Designing a minibinder against a PemK/MazF family toxin

The target is a type II toxin-antitoxin system PemK/MazF family toxin from Agathobacter, or possibly one domain of it.

Target sequence: MKGGEMDKIFKLNKGDIIYVDLGHHSDSSVQSGKRPCVVVSCDTDNNINGNPIVNVCPCTTKYEKKKRRTHVLLREDDVEGYLMKASLILVEQLVPVDKKMIVGKTGRIISRDVMDRIDKAIQYRFALI

Starting binder sequence: QLFAGGKKSFEYLDKLFQELLKEFRQKKEAEKRARGGVTEDDLRLDEDEMSEFVDMFLNYINQ

Structure prediction before any mutation:
Amino acid sequence: MKGGEMDKIFKLNKGDIIYVDLGHHSDSSVQSGKRPCVVVSCDTDNNINGNPIVNVCPCTTKYEKKKRRTHVLLREDDVEGYLMKASLILVEQLVPVDKKMIVGKTGRIISRDVMDRIDKAIQYRFALI
Amino acid sequence: QLFAGGKKSFEYLDKLFQELLKEFRQKKEAEKRARGGVTEDDLRLDEDEMSEFVDMFLNYINQ
Repeated sequence: MKGGEMDKIFKLNKGDIIYVDLGHHSDSSVQSGKRPCVVVSCDTDNNINGNPIVNVCPCTTKYEKKKRRTHVLLREDDVEGYLMKASLILVEQLVPVDKKMIVGKTGRIISRDVMDRIDKAIQYRFALI
Repeated sequence: QLFAGGKKSFEYLDKLFQELLKEFRQKKEAEKRARGGVTEDDLRLDEDEMSEFVDMFLNYINQ
């Protein structure tokens, strides 16, 4: 057993809601700081031993209404665990993060409708549909 | 050292995060109820409160 497995990050599944340190992005529309994020990379790759990278989409509560095709509304009823106030998932801000930057898991998305909307938003964002 | 081993148990850290978050939520909810005039949505943590918790948690585990 490699020493790296002693440093393993807990199991991460697509749809998990995690707090991640995204770093600092002054004068930018890119989300900064320690933010709630939704895991969007696939379960198989997320949990490969020795893979330090997952892909996430940050969430924000500072919105008036859904504004873009890449924004997905996430409500507390869509989540098992804890969600602060209703949040907008910013799929166009999909980003890789090192698992070491994960602070903790607050919940997971249990709504199939929300997960489908995330998938469609990714496909739209990258012109796959 | 078992300290390093205990720190490597992400299941332990995730459980600790969940329990401390629950305690933090309960404390904030009690404070908000004591002020009065709050709705159920007001009892949920906002982004600033959640950031406060995360900073507190990181300080705690890095002691």

All structures and binding outcomes here are computed predictions, with no experiment behind them.

Problem: Up, down or flat: how does the binder mutant Phe17Lys/Met50Arg/Phe57Tyr affect predicted binding?

Solution: Far down, so the starting design remains the incumbent, the best design so far. Its first helix lays Phe17 against the target's Val103 to Thr106. From the second helix, Met50 packs on target Tyr19 and Met84, and Phe57 on target Val103. The mutant has no reliable pose. Putting charges into two hydrophobic contacts may be the cause, though no replacement is isolated.

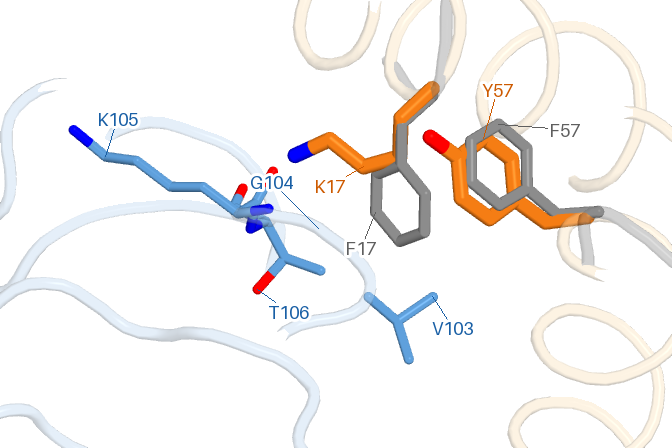
Phe17Lys and Phe57Tyr laid onto the earlier pose near target Val103 to Thr106, with old side chains gray, new ones orange and target residues blue. Throughout, dashed lines are the polar contacts of just the one model drawn; a bond that most other predictions lack is treated as absent in the text.

Problem: Suppose Arg25Phe/Arg44Lys/Asp55Leu were present. Would the binder be expected to bind more poorly?

Solution: Yes, plainly so. In the incumbent, first-helix Arg25 rests on target Tyr82, and second-helix Asp55 pairs with target Lys34. The binder's loop residue Arg44 forms a salt bridge with target Glu76 and hydrogen-bonds to the backbone of Leu83 and Met84. Lysine keeps the charge but lacks arginine's branched array of donors, one possible reason the mutant cannot be placed with confidence.

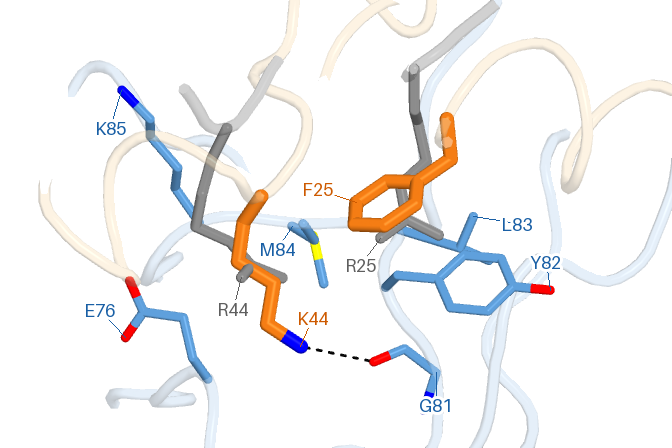
Arg44Lys and Arg25Phe with target Glu76 and Gly81 to Lys85.

Problem: Does Lys8Leu/Phe17Met/Glu47Pro hurt or help modelled binding?

Solution: It hurts greatly, leaving the pose uncertain. The binder's loop residue Lys8 only grazes the target, while Phe17 supplies a ring that methionine lacks. Second-helix Glu47 forms a salt bridge with target Arg35, hydrogen-bonds to Thr60 and Thr61, and packs against Lys62 and Met84. Proline cannot reproduce those polar bonds, which makes it a likely suspect.

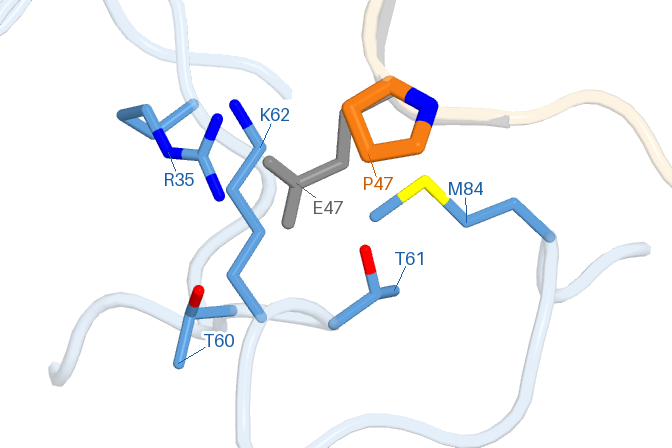
Glu47Pro laid onto the earlier pose, beside target Arg35, Thr60 to Lys62 and Met84.

Problem: With Arg44Lys/Glu47Lys/Leu58Ile, does predicted binding rise, fall or hold?

Solution: It falls steeply, and no dependable pose emerges. Binder position 47 turns positive where it faced the target's Arg35 and Lys62, so repulsion is plausible. The mutant also loses Arg44 and reshapes second-helix Leu58, which packed on target Lys34 and Val103, so the blame may be shared.

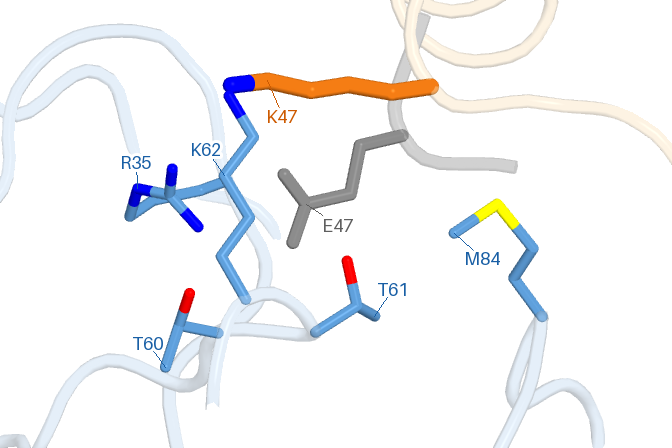
Glu47Lys with target Arg35, Thr60 to Lys62 and Met84.

Problem: If the binder carried Phe17Tyr/Phe57Tyr/Leu58Ser, would it be a poorer binder in the model?

Solution: Yes, a much poorer one, with no trustworthy pose. All three original side chains touch target Val103. The tyrosines keep their rings and add hydroxyls, whereas serine removes most of Leu58's hydrophobic bulk. Lost packing could explain the result, but the three effects cannot be separated.

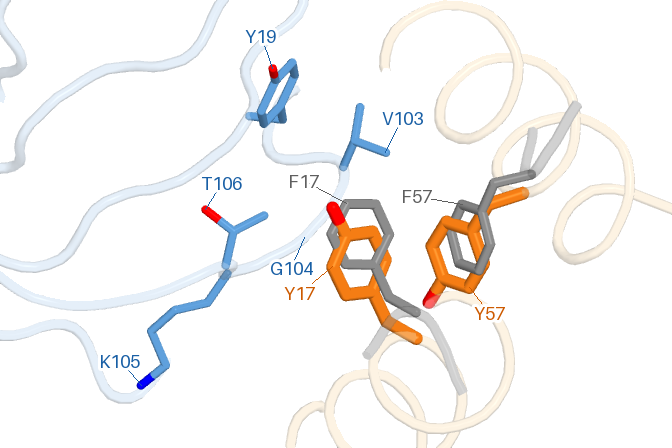
Phe17Tyr and Phe57Tyr with target Tyr19 and Val103 to Thr106.

Problem: Say whether Asp55Asn is predicted to hurt or help binding.

Solution: It helps, and this mutant becomes the incumbent. The binder's Asp55 had a salt bridge with target Lys34, which the similarly sized but neutral asparagine only brushes. The contacts do not explain the gain, but that salt bridge appears dispensable.

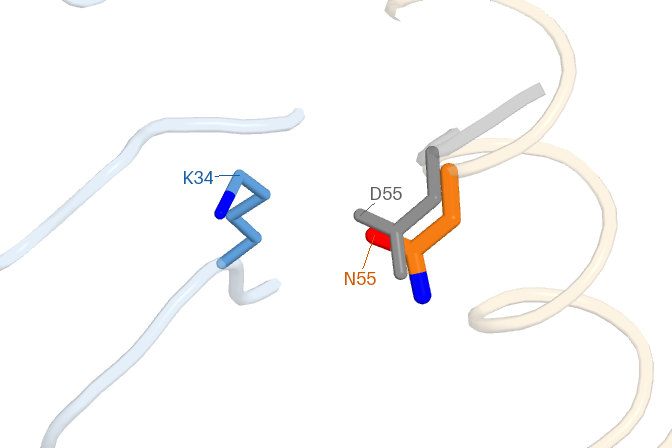
Asp55Asn beside target Lys34.

Problem: Up, down or flat: where does Phe3His/Phe10Tyr/Leu45Val take computed binding?

Solution: Far down. All three positions lie in binder loops. In the incumbent, Phe3 packs on target Lys100, and Phe10 on the target's own Phe10. Binder Leu45 leans on target Tyr82, and its backbone hydrogen-bonds with Tyr82 and Lys85. More polar rings and a shorter, beta-branched valine might each loosen these contacts, but the mutant's pose is too uncertain to tell.

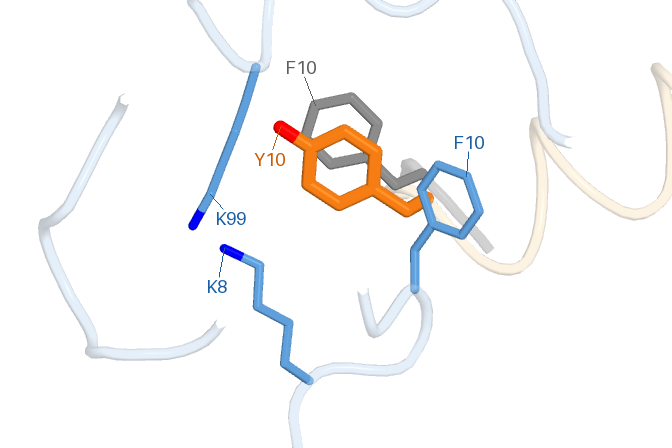
Binder Phe10Tyr with target Lys8, Phe10 and Lys99.

Problem: Suppose Leu45Gln/Glu47Ser/Met50Ile were introduced. Would predicted binding be poorer?

Solution: Yes, far poorer, and the binder finds no convincing position. Glutamine puts a polar group where Leu45 met target Tyr82. Serine lacks the charge and reach Glu47 used for target Arg35, and isoleucine is stiffer than the methionine that fitted against target Tyr19 and Met84. Any of these could contribute.

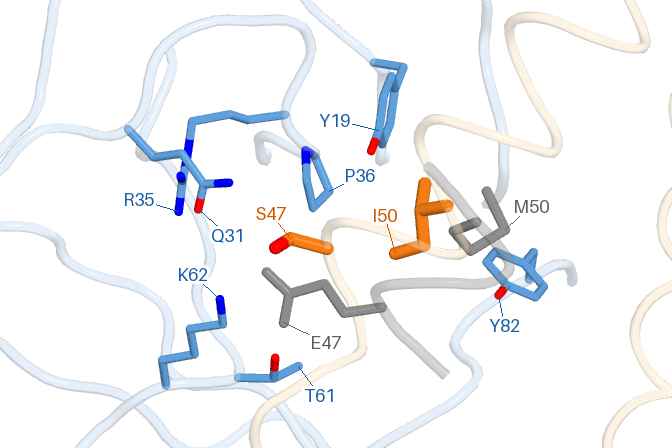
Glu47Ser and Met50Ile among target residues including Tyr19, Arg35, Thr61, Lys62 and Tyr82.

Problem: Is Glu47Leu expected to hurt or help binding?

Solution: It hurts badly, and this replacement alone is enough to make the pose unreliable. Leucine offers carbon surface for packing on target Lys62 and Met84, but cannot pair with Arg35 or accept a hydrogen bond from Thr61. This site seems to need more than packing.

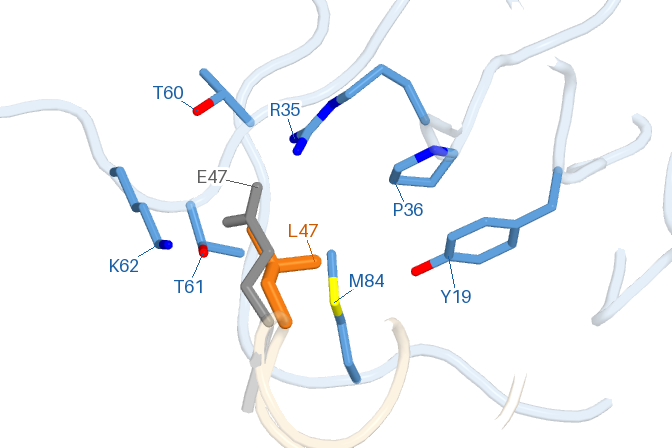
Glu47Leu laid onto the earlier pose, among target residues including Arg35, Thr61, Lys62 and Met84.

Problem: Does Ser9Pro move predicted binding up or down, or leave it flat?

Solution: Flat, or nearly so, and the replacement is not kept. Neither serine nor proline makes lasting contact with the target from this binder loop position, which may be why the stiffer backbone matters so little.

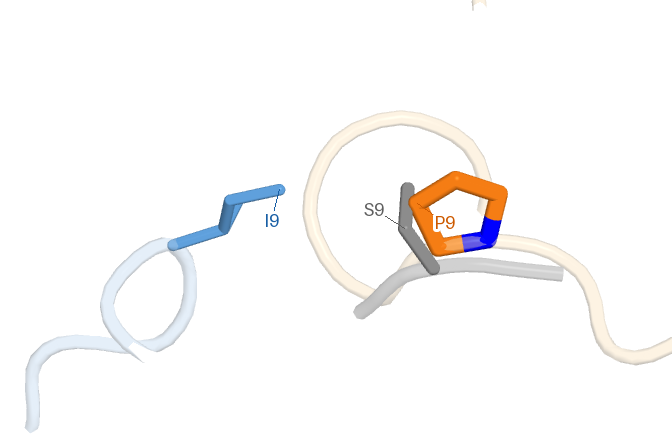
Ser9Pro with target Ile9.

Problem: Imagine Glu47Asn in the incumbent. Would modelled binding be poorer?

Solution: Yes, much poorer, with no secure pose. Asparagine can hydrogen-bond, but it is neutral and shorter than glutamate. Taken with the leucine result, this suggests that engaging target Arg35 and Thr61 takes glutamate's charge, its reach, or both.

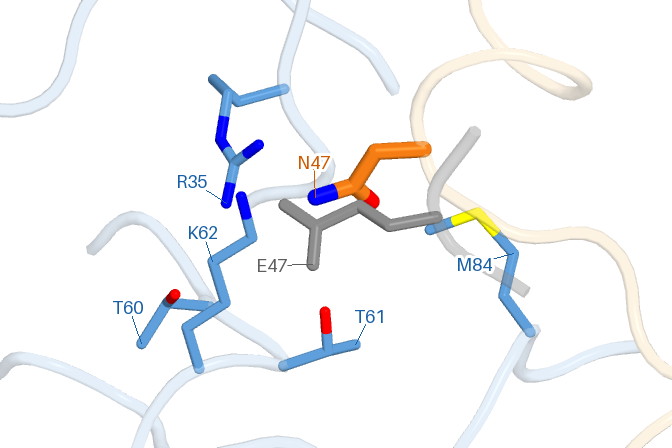
Glu47Asn with target Arg35, Thr60 to Lys62 and Met84.

Problem: Say whether Arg44Ala hurts or helps predicted binding.

Solution: It hurts severely. The incumbent's Arg44 packs against target Glu76 and hydrogen-bonds to the backbone of Leu83. Alanine's methyl group can neither reach as far nor donate that bond, and the pose becomes uncertain. As the only replacement, it points to Arg44 as an anchor.

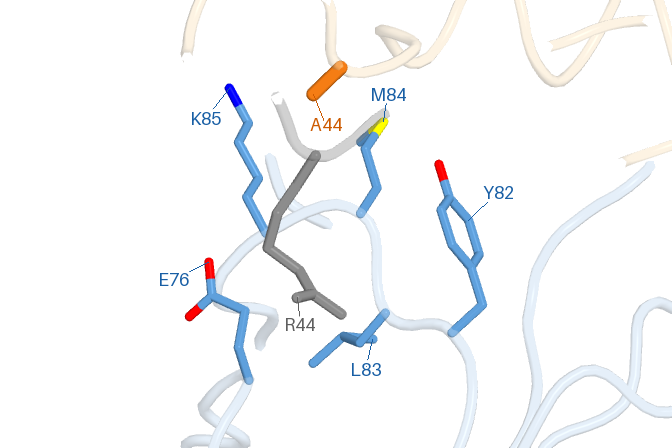
Arg44Ala with target Glu76 and Tyr82 to Lys85.

Problem: Up, down or flat: what does Leu21Pro/Arg44Trp/Leu58Ala do to computed binding?

Solution: Sharply down, without a credible pose. Binder Leu21 only skims target Tyr82 and Thr106, but proline could disrupt the first helix. Tryptophan removes Arg44's positive charge near target Glu76, and alanine strips away Leu58's packing on target Lys34 and Val103. Each is a plausible cause.

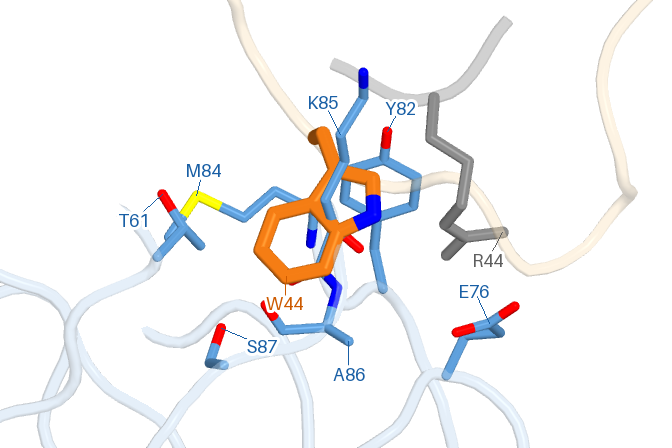
Arg44Trp laid onto the earlier pose, among target residues including Glu76, Tyr82, Met84 and Lys85.

Problem: Suppose the binder had Glu11Asp/Leu45His/Leu58Ile. Would it be predicted to bind less well?

Solution: Yes, far less well. The binder's loop residue Glu11 packs on target Ile9, and aspartate shortens it. Histidine makes the contact with target Tyr82 more polar, while isoleucine changes the shape offered to target Lys34 and Val103. With no well-defined pose, it is unclear which of these modest changes matters.

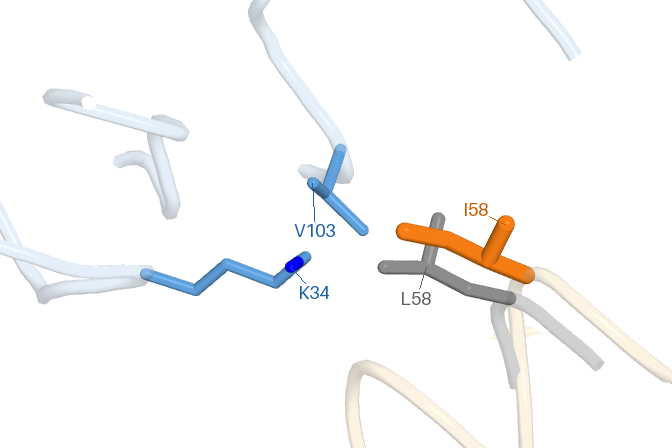
Leu58Ile with target Lys34 and Val103.

Problem: Would Ser9Pro/Phe57Tyr/Leu58Trp hurt or help binding in the model?

Solution: It helps, and all three replacements join Asp55Asn in the new incumbent. Binder Pro9 still has no steady partner. Tyr57 keeps the contact with target Val103, and Trp58 packs on target Lys34 and Val103 as leucine did. Since Ser9Pro alone changed little, the gain probably comes from the aromatic pair, perhaps through tryptophan's broader surface, though neither is tested alone.

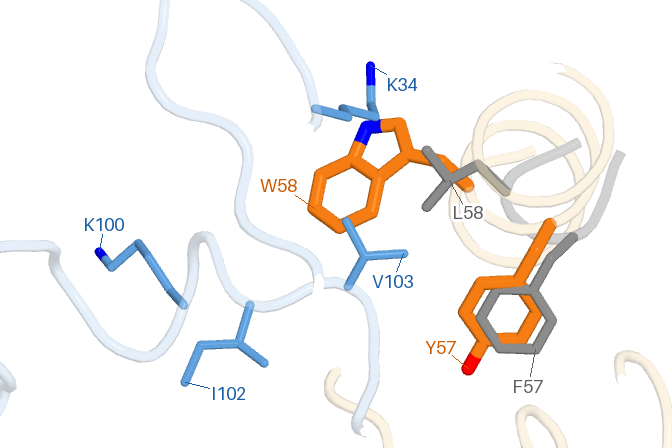
Leu58Trp and Phe57Tyr with target Lys34, Lys100, Ile102 and Val103.

Problem: With Asn55Trp, is predicted binding up, down or flat?

Solution: Far down, and the pose is no longer reliable. The binder's Asn55 makes only glancing contact with target Lys34, so little direct interaction is at stake. Tryptophan may simply be too bulky here, about one helical turn from Trp58.

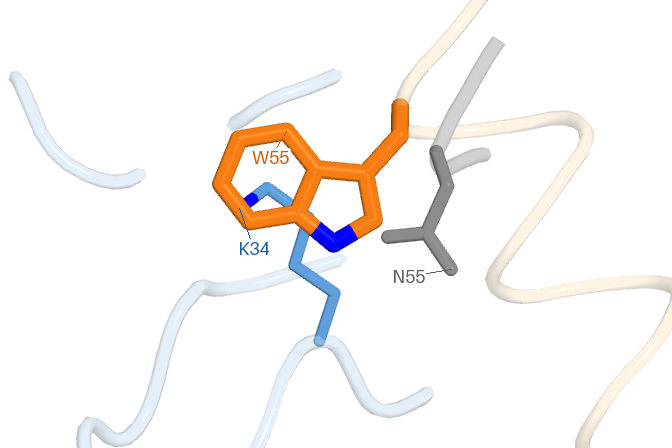
Asn55Trp beside target Lys34.

Problem: Suppose Lys15Pro/Phe17Tyr/Asp41Glu were present. Would the binder be expected to bind more poorly?

Solution: No, far better, and the incumbent takes on all three replacements. Binder position 15, in the first helix, has no stable target contact before or after. Tyr17 gives up phenylalanine's packing along target Val103 to Thr106 and only grazes Thr106. In the binder's loop, Asp41 scarcely reached target Lys85, whereas the longer Glu41 packs on it and hydrogen-bonds to the backbone of Ala86.

The pose also shifts. Binder Phe3 gains packing on target Phe10, Leu12 and Lys99. Binder Phe10 leaves target Phe10, Gln18 loses its hydrogen bond to the backbone of target Lys105, and Arg44 stops packing on target Met84. Proline may loosen the start of the helix and let the N-terminal segment resettle, but no replacement can be credited alone. Phe17Tyr, like Phe57Tyr, has appeared in both a losing and a winning mutant, so a group's result need not hold for each member.

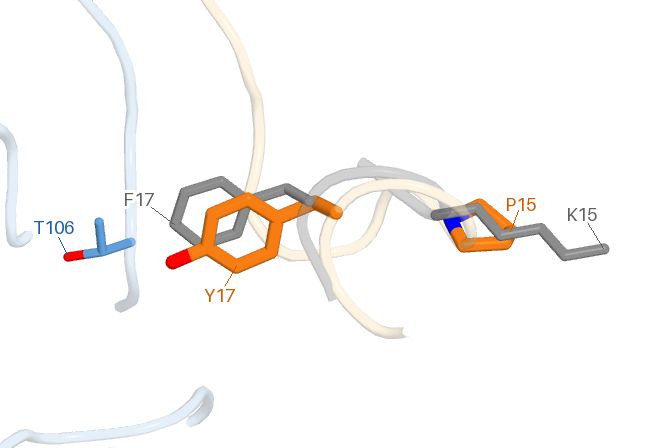
Phe17Tyr and Lys15Pro with target Thr106, the old binder laid onto the new pose.

Problem: Say whether Glu11Lys/Arg25Ala/Glu47Arg hurts or helps predicted binding.

Solution: It hurts greatly, and the mutant cannot be placed reliably. The incumbent's Glu11 now packs on target Phe10 and Lys105, and Arg25 still rests on target Tyr82. Alanine trims away the latter contact, while the other replacements put positive charges near target Lys105 and Arg35. The earlier single replacements suggest that losing Glu47 could suffice.

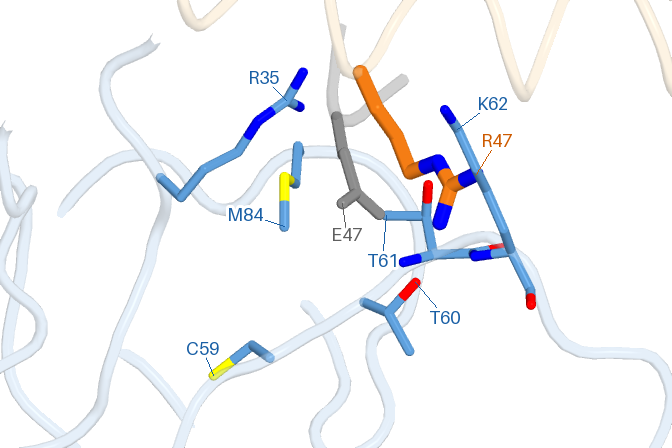
Glu47Arg laid onto the earlier pose, beside target Arg35, Cys59 to Lys62 and Met84.

The best design overall carries Ser9Pro/Lys15Pro/Phe17Tyr/Asp41Glu/Asp55Asn/Phe57Tyr/Leu58Trp. It has a confidently modelled interface and is predicted to bind far better than the starting design.

Final binder sequence: QLFAGGKKPFEYLDPLYQELLKEFRQKKEAEKRARGGVTEEDLRLDEDEMSEFVNMYWNYINQ

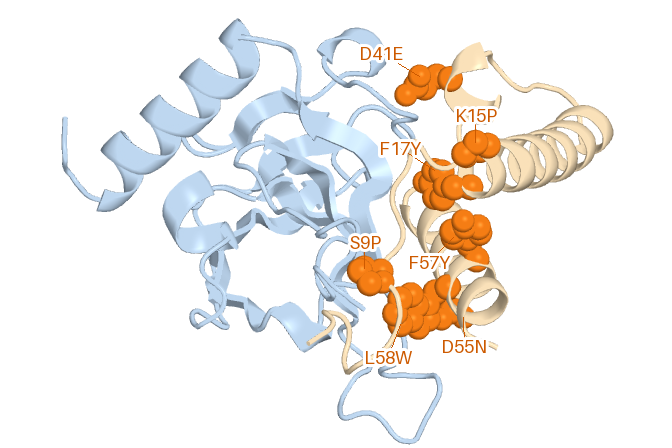
The final complex, with the target pale blue, the binder pale orange and side chains that differ from the start as orange spheres.

The predictions most clearly favor two charged anchors on the binder: glutamate at 47, facing target Arg35 and Thr60 to Lys62, and arginine at 44, facing target Glu76 and the backbone of Leu83 and Met84. Every mutant that replaces either fares worse, including those that change nothing else.

With less direct evidence, they favor hydrophobic side chains around these anchors: Leu45 on target Tyr82, Met50 on target Tyr19, Tyr82 and Met84, and a large residue such as Trp58 on target Lys34 and Val103. Position 55 suits a small, neutral, polar asparagine, which hydrogen-bonds to target Lys34 in the final model, and Glu41 has the length to reach target Lys85 and Ala86.

The final model also uses the binder's N-terminal loop. Phe3 packs on target Phe10 and Leu12, while binder Phe10 and Tyr12 lie along the target strand from Val103 to Gly107 and hydrogen-bond to it backbone to backbone.

The predictions argue against neutralizing or reversing the charge at 47, trimming Arg44 and putting tryptophan at 55. More tentatively, they also disfavor small residues at 58 and polar ones at 45.